# Varying a nanobody against ribosomal protein bS16

The target was small ribosomal subunit protein bS16: MAVKLRLTRMGNKKRAFYRIVAVNSETRRDGRPLEYIGFYNPMVDPAEVKIDAEKVQKWLALGAEPTDTVRNLIKKQQA

The starting nanobody, numbered sequentially along its chain, was: ELQLVESGGGLVQAGGSLTVSCAASGRGFSLYALGWSRQAPGKERELVAGITSSSRANYADTVKGRFTISRDNAKNTLYLQMNSLKPEDTAMYYCAARRLTWEGRLLSYWGQGTQVTVSG

Computed backbone of the complex, before any changes:
């Protein structure tokens, strides 16, 4: 089972809002996520990011691969 | 970086028990999420168990109740206690260590594996 940690868009381009989710990469792109991990709201300044660190640790222990976008959000959260 | 070496594999009869170990060298072992995977001949590698840096364990359904993952951060060692072994548990067992750095890099290290063979 190949698992990724990635963003899923919840809004449209003018009202973008994203969930951060664990997904099985072998399913369709619009397949149901395995678990909700957090969110990213770029519509506020500064952008709001919340990531559940325990869930990230769990999925990393289970072999999940975070996407570049998720990795960049973790980096931004430290600013 | 971490280097990982598995040990403790061998031949065991069905219904028996075996502990495999993963010794780590390098810095920051306690910060890593750790896990065991296995690969049987002709099959894809599958997750067996994982343990977070805060020692929370998670298991594949196929091994729940039979296998126990644990970590000893003072000894830089990861363990997998395998009880009630079945022939279908026969596989090469690999340990892994994974960490997301604050810069957003994924650090991921694997061992070379230890063979577990269950007869009967």
């Amino acid at each position: 089972m190949a698992v990724k940690l990635r963003l899923t868009r919840m809004g449209n381009k003018k009202r973008a809002f994203y969930r951060i989710v664990a997904v099985n990469s072998e399913t369709r792109r619009d397949g149901r996520p395995l678990e909700y991990i957090g969110f990213y709201n770029p519509m506020v300044d500064p952008a709001e990011v919340k990531i559940d660190a325990e869930k990230v640790q769990k999925w990393l222990a289970l072999g999940a691969e975070p996407t570049d976008t998720v990795r960049n959000l973790i980096k931004k959260q430290q600013a | 970086e971490l280097q990982l070496v598995e040990s403790g594999g061998g031949l065991v009869q069905a219904g028996g028990s075996l502990t495999v170990s993963c010794a780590a060298s390098g810095r920051g072992f306690s910060l890593y999420a750790l896990g065991w995977s296995r690969q049987a001949p002709g099959k894809e590698r599958e997750l067996v168990a994982g343990i977070t840096s805060s020692s929370r364990a998670n298991y594949a359904d196929t091994v729940k109740g039979r296998f126990t993952i644990s970590r000893d951060n003072a000894k830089n060692t990861l363990y997998l206690q395998m009880n009630s072994l079945k022939p279908e548990d026969t596989a090469m067992y690999y340990c892994a260590a994974r960490r997301l750095t604050w810069e957003g890099r994924l650090l991921s290290y694997w061992g070379q594996g230890t063979q577990v063979t269950v007869s009967g």

Nothing was assayed; all structures and effects on binding were model predictions.

## Step 1: p.Gly50Met, p.Glu103Tyr

The starting design served as the first reference. Binder Gly50 in CDR2, which grazed target Ala61 and Leu62, became methionine, and Glu103 in CDR3, which brushed target Lys75, became tyrosine. The variant was predicted to be a worse binder than the reference and was dropped. Its placement was uncertain, possibly because methionine crowded the target helix.

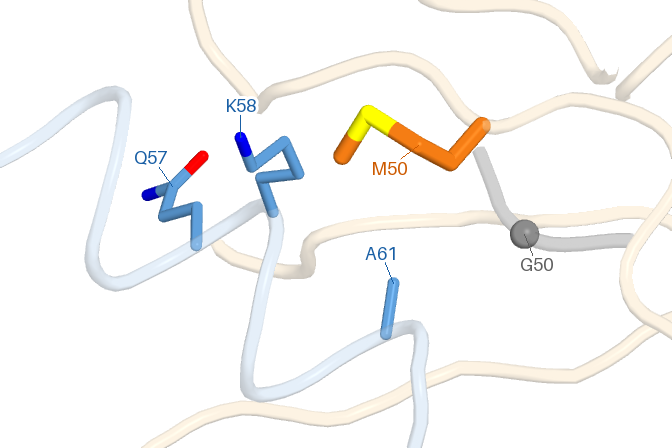
The p.Gly50Met change is shown with the old residue in gray, the new in orange, and target Gln57, Lys58 and Ala61 in blue. Here and below, any dashes link polar atoms that lie close in one sampled model; the text counts only contacts that most of the models share.

## Step 2: p.Gly50Phe, p.Ser54Asn, p.Asn58Gln

Besides Gly50, this step changed binder Ser54, which hydrogen-bonded to target Glu54, and Asn58, which rested against target Lys58. Placed in the reference, these CDR2 changes shifted predicted binding very unfavorably and were discarded. No reliable complex emerged. A ring in glycine's place may have clashed, although the other changes could have contributed.

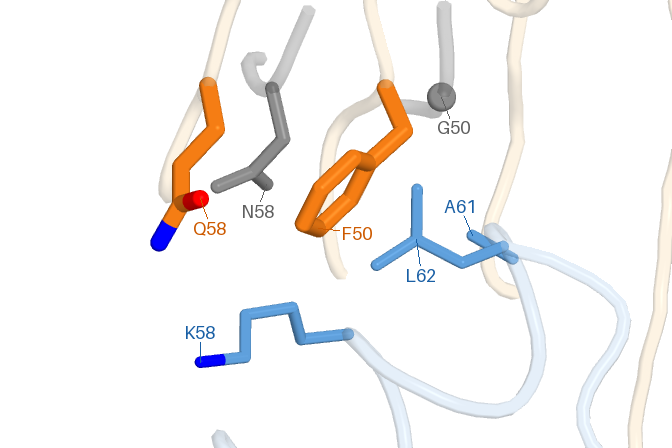
Changes p.Gly50Phe and p.Asn58Gln appear with target Lys58, Ala61 and Leu62.

## Step 3: p.Ala33Thr, p.Gly35Tyr, p.Arg98Gln

In CDR1, Ala33 lay against target Leu60 and Ala61, and Gly35 grazed Ala61. In CDR3, Arg98 contacted target Leu60 and Gly63, hydrogen-bonded to the Gly63 and Ala64 backbone, and formed a salt bridge with Glu65. When the changes were tried, modelled binding dropped steeply, so the reference stood. The variant lacked a convincing pose; crowding and the loss of arginine's polar contacts were both plausible causes.

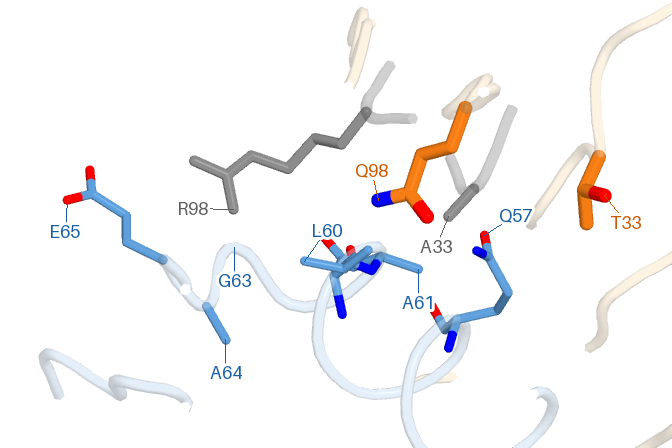
Changes p.Arg98Gln and p.Ala33Thr appear with target Leu60, Ala61, Gly63, Ala64 and Glu65.

## Step 4: p.Gly50Val, p.Leu100Arg, p.Arg105Glu

Binder Gly50 was changed alongside CDR3 residues Leu100, which nestled against target Leu60, Arg71 and Ile74, and Arg105, which had no lasting target contact. The variant was predicted to perform far worse than the reference and was rejected. It could not be placed reliably. Arginine may have suited the partly hydrophobic, positively charged site poorly, but valine was also suspect.

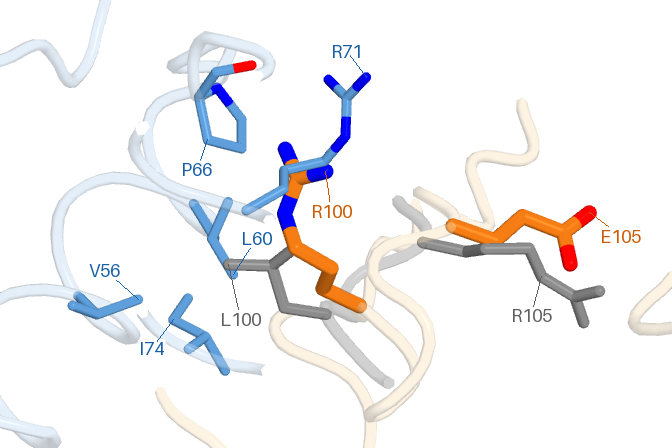
Changes p.Leu100Arg and p.Arg105Glu are overlaid on the earlier pose, with target Leu60, Pro66, Arg71 and Ile74.

## Step 5: p.Thr101Asp, p.Trp102Ile, p.Leu106Tyr

In CDR3, Thr101 made no persistent target contact, Trp102 skimmed target Lys75 and Gln78, and Leu106 leaned on target Pro66. Once the changes were introduced, the nanobody became a tighter predicted binder and the new reference.

Binder Tyr106 spread across target Leu60, Glu65 and Pro66 and hydrogen-bonded to the Ala64 backbone, while binder Arg98 lost its bonds to Gly63 and Ala64. The new Asp101 and Ile102 scarcely engaged the target. Tyrosine's broad ring and hydroxyl offered a plausible explanation, though this step did not isolate them.

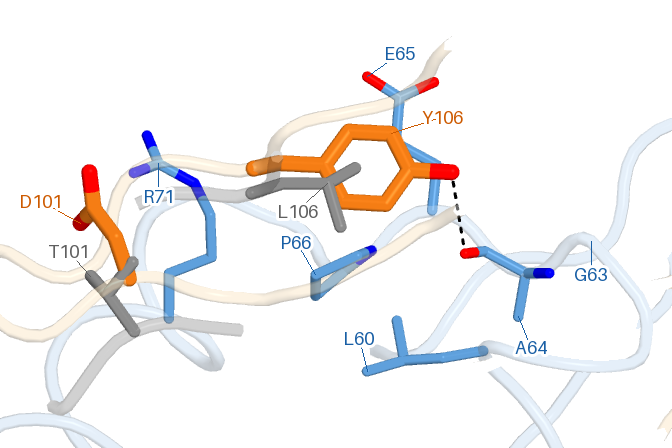
Changes p.Leu106Tyr and p.Thr101Asp appear with target Leu60, Ala64, Glu65, Pro66 and Arg71.

## Step 6: p.Thr52His

Thr52 in CDR2 sat against target Gln57 and Lys58. The histidine variant was computed to be a far worse binder than the reference and was set aside. No dependable pose was found, suggesting that the imidazole ring was too bulky so near the helix.

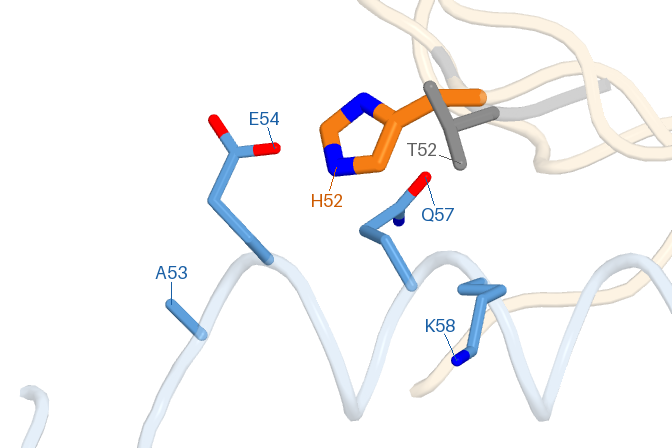
The p.Thr52His change appears with target Glu54, Gln57 and Lys58.

## Step 7: p.Glu103Lys

This change reversed the charge of binder Glu103, which lightly touched target Lys75. Placed in the reference, it left predicted binding about where it was and was not retained. Lysine made the same glancing contact, so charge here probably mattered little.

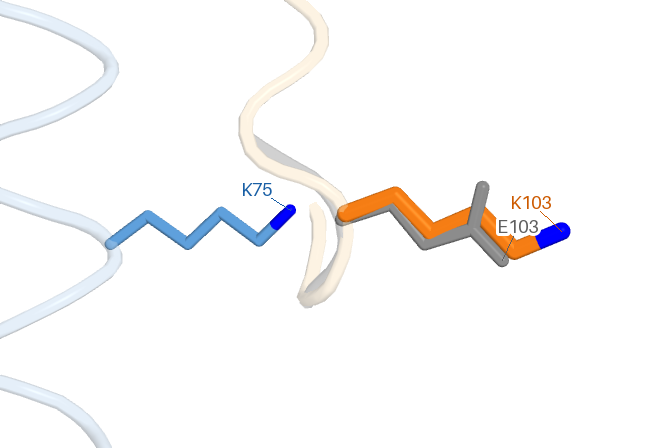
The p.Glu103Lys change appears with target Lys75.

## Step 8: p.Gly50Leu

Binder Gly50, beside target Ala61 and Leu62, was now changed alone. When leucine was tried, modelled binding fell sharply, and glycine stayed. The complex was again poorly defined. As with methionine, phenylalanine and valine, the simplest inference was too little room for the side chain.

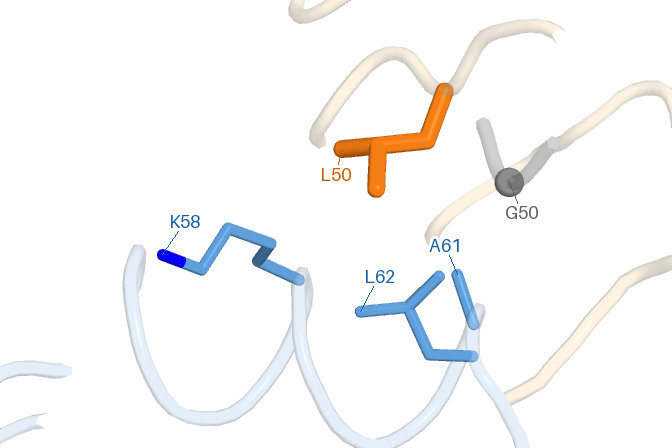
The p.Gly50Leu change appears with target Lys58, Ala61 and Leu62.

## Step 9: p.Ile102Leu

Binder Ile102, which just reached target Lys75, was exchanged for its isomer. The variant was predicted to perform on par with the reference, which was kept. Leucine touched Lys75 just as lightly, suggesting that branching was unimportant at this peripheral position.

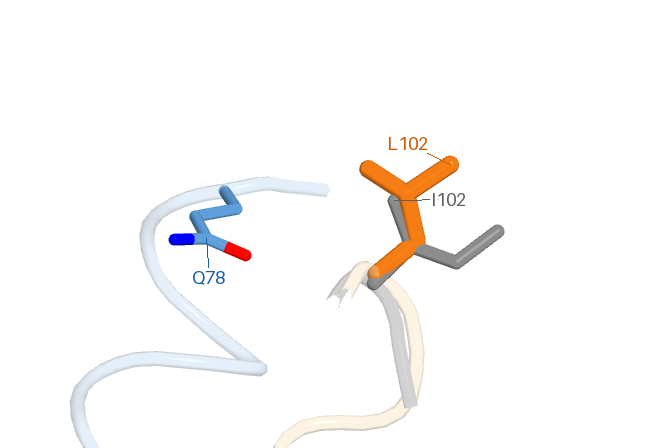
The p.Ile102Leu change appears with target Gln78.

## Step 10: p.Arg56Ala, p.Asn58Leu, p.Leu100Tyr

In CDR2, Arg56 grazed target Glu54, and Asn58 lay against target Lys58 and Leu62. Binder Leu100 now contacted target Pro66, Arg71 and Ile74. With these changes, the nanobody became a weaker predicted binder, so none was kept. Without a trustworthy pose, the cause remained unresolved, although tyrosine may have overfilled leucine's site.

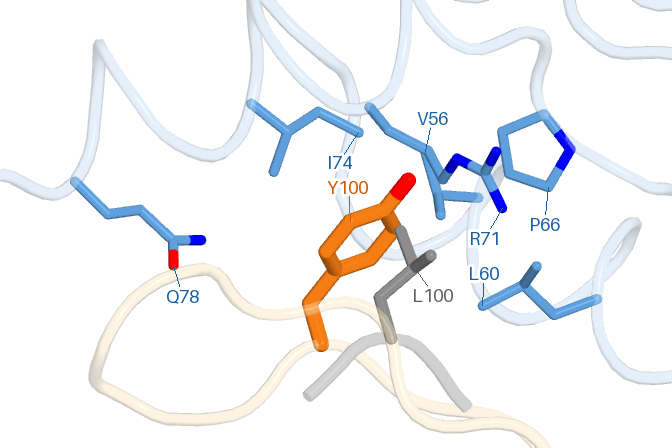
The p.Leu100Tyr change appears with target Leu60, Pro66, Arg71 and Ile74.

## Step 11: p.Ile102Arg, p.Glu103Gly

Binder Ile102 and Glu103 both brushed target Lys75. The variant was predicted to be a better binder than the reference and replaced it. The new Arg102 and Gly103 still only brushed Lys75, so the contacts did not explain the gain.

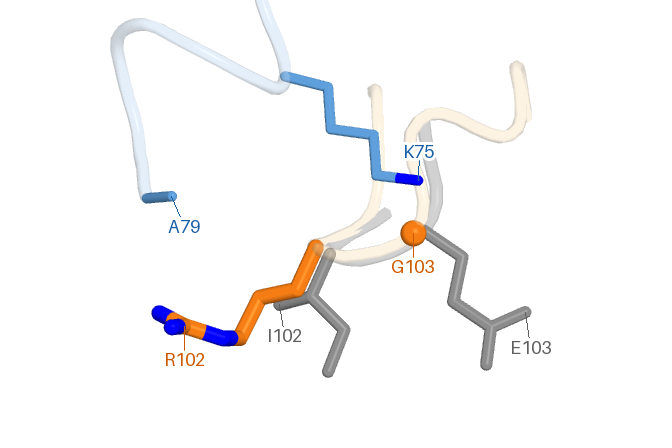
Changes p.Ile102Arg and p.Glu103Gly appear with target Lys75 and Ala79.

## Step 12: p.Arg98Ile, p.Arg102Gln

Binder Arg98 now hydrogen-bonded to the backbone of target Leu60 and rested on Leu60 and Gly63, while binder Arg102 skimmed target Lys75. Placed in the reference, the changes shifted computed binding very unfavorably and were abandoned. No credible pose resulted. Isoleucine's side chain cannot donate hydrogen bonds, making position 98 the likelier cause, though it was not changed alone.

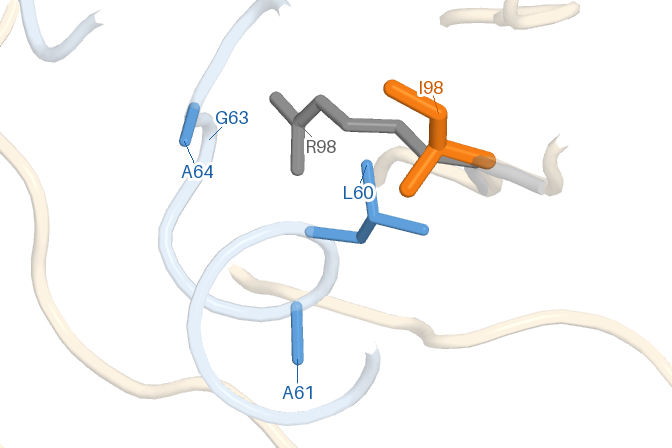
The p.Arg98Ile change is overlaid on the earlier pose, with target Leu60, Ala61, Gly63 and Ala64.

## Step 13: p.Tyr106Val

Binder Tyr106 covered target Leu60, Glu65 and Pro66 and bonded to the Ala64 backbone. When valine was tried, modelled binding dropped, and tyrosine stayed.

Valine reached only Pro66. Binder Leu100 traded target Arg71 for Leu60, and binder Asn58 lost target Leu62. This single change supported the inference that tyrosine's reach and hydrogen bond were useful.

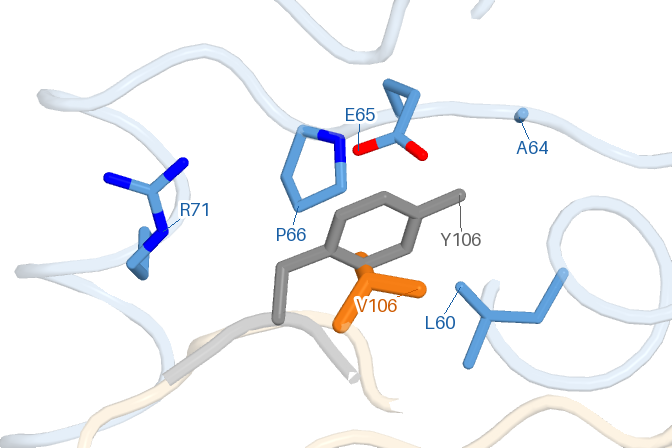
The p.Tyr106Val change appears with target Leu60, Ala64, Glu65 and Pro66.

## Step 14: p.Ala33Asp

The methyl group of Ala33 in CDR1 met target Leu60 and Ala61. The aspartate variant was predicted to perform far worse than the reference and was discarded. Its position on the target was unclear, probably because burying a carboxylate against nonpolar residues is costly.

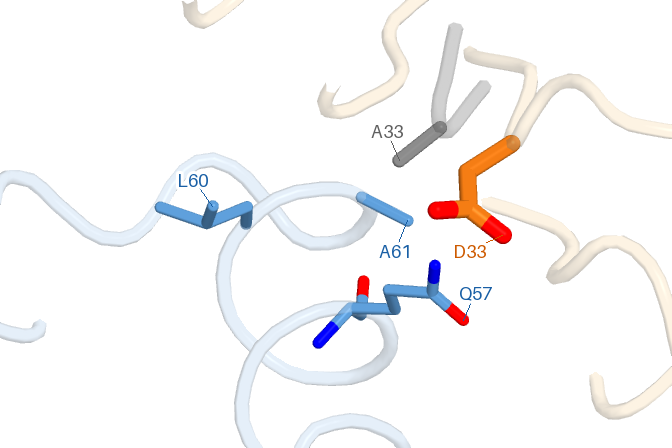
The p.Ala33Asp change appears with target Gln57, Leu60 and Ala61.

## Step 15: p.Leu100Ile

Binder Leu100 lay against target Pro66, Arg71 and Ile74. Once isoleucine was introduced, the nanobody became a much tighter predicted binder and the new reference.

Ile100 contacted target Leu60, Pro66 and Ile74. Elsewhere, binder Ala33 reached target Gln57, and binder Ser54 regained its hydrogen bond to target Glu54. Branching nearer the backbone perhaps fitted the hydrophobic patch better and let the other loops settle.

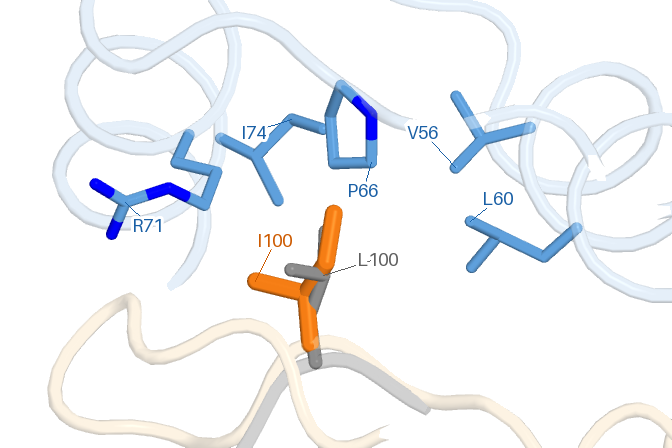
The p.Leu100Ile change appears with target Leu60, Pro66, Arg71 and Ile74.

## Step 16: p.Leu34Tyr, p.Asn58Tyr, p.Arg102Gly

Leu34 in CDR1 grazed target Ala61, binder Asn58 rested on target Lys58 and Leu62, and binder Arg102 skimmed target Lys75 and Gln78. The variant was computed to be a worse binder than the reference and was dropped.

The new residues kept those contacts, but binder Leu31 lost its backbone hydrogen bond to target Gln57, and binder Ala33 and Thr52 lost their packing against target Gln57 and Lys58, respectively. The added rings may have displaced the neighboring loops.

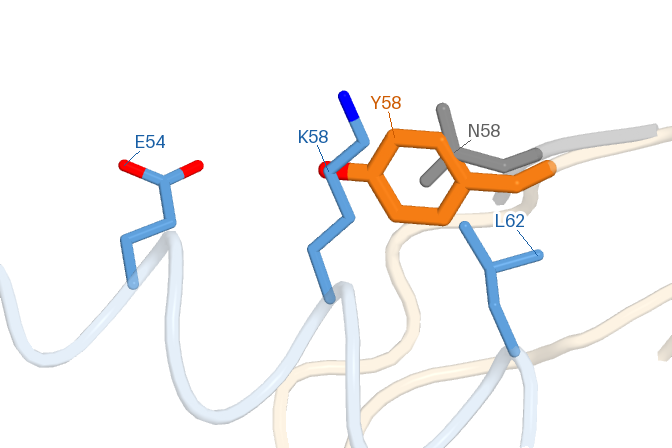
The p.Asn58Tyr change appears with target Glu54, Lys58 and Leu62.

## The resulting design

The best predicted binder came from step 15 and differed from the start by p.Leu100Ile, p.Thr101Asp, p.Trp102Arg, p.Glu103Gly and p.Leu106Tyr. It was expected to bind far better than the starting nanobody, and its interface was modelled with confidence.

Its sequence was: ELQLVESGGGLVQAGGSLTVSCAASGRGFSLYALGWSRQAPGKERELVAGITSSSRANYADTVKGRFTISRDNAKNTLYLQMNSLKPEDTAMYYCAARRIDRGGRYLSYWGQGTQVTVSG

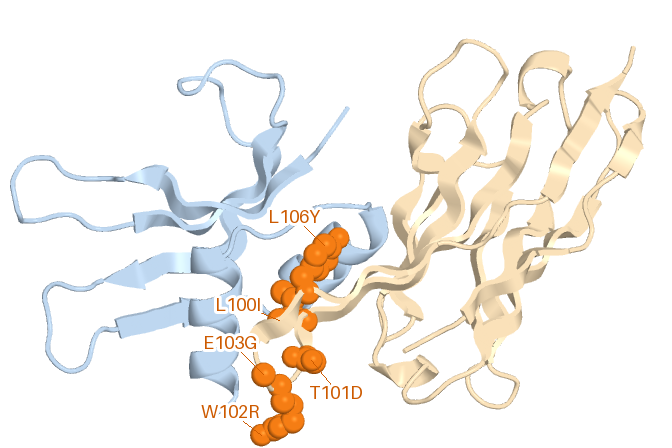
The whole complex is shown with the target in pale blue, the binder in pale orange, and side chains differing from the start as orange spheres.

## What the predictions favored

The predictions favored a binder that covered target Leu60, Pro66 and Ile74 while hydrogen-bonding to the nearby backbone. In CDR3, this meant isoleucine at 100, tyrosine at 106 and probably arginine at 98. Along the target helix, compact binder residues were preferred: Ala33, Gly50 and Thr52. Binder Leu31, Ser53, Ser54 and Gly104 supplied further hydrogen bonds, though none was varied alone.

Binder positions 102 and 103 tolerated varied side chains. The changes to avoid were added bulk at binder positions 50 and 52, negative charge at 33, a short side chain at 106 and, judging from combined changes only, removal of Arg98 or a charged or aromatic residue at 100.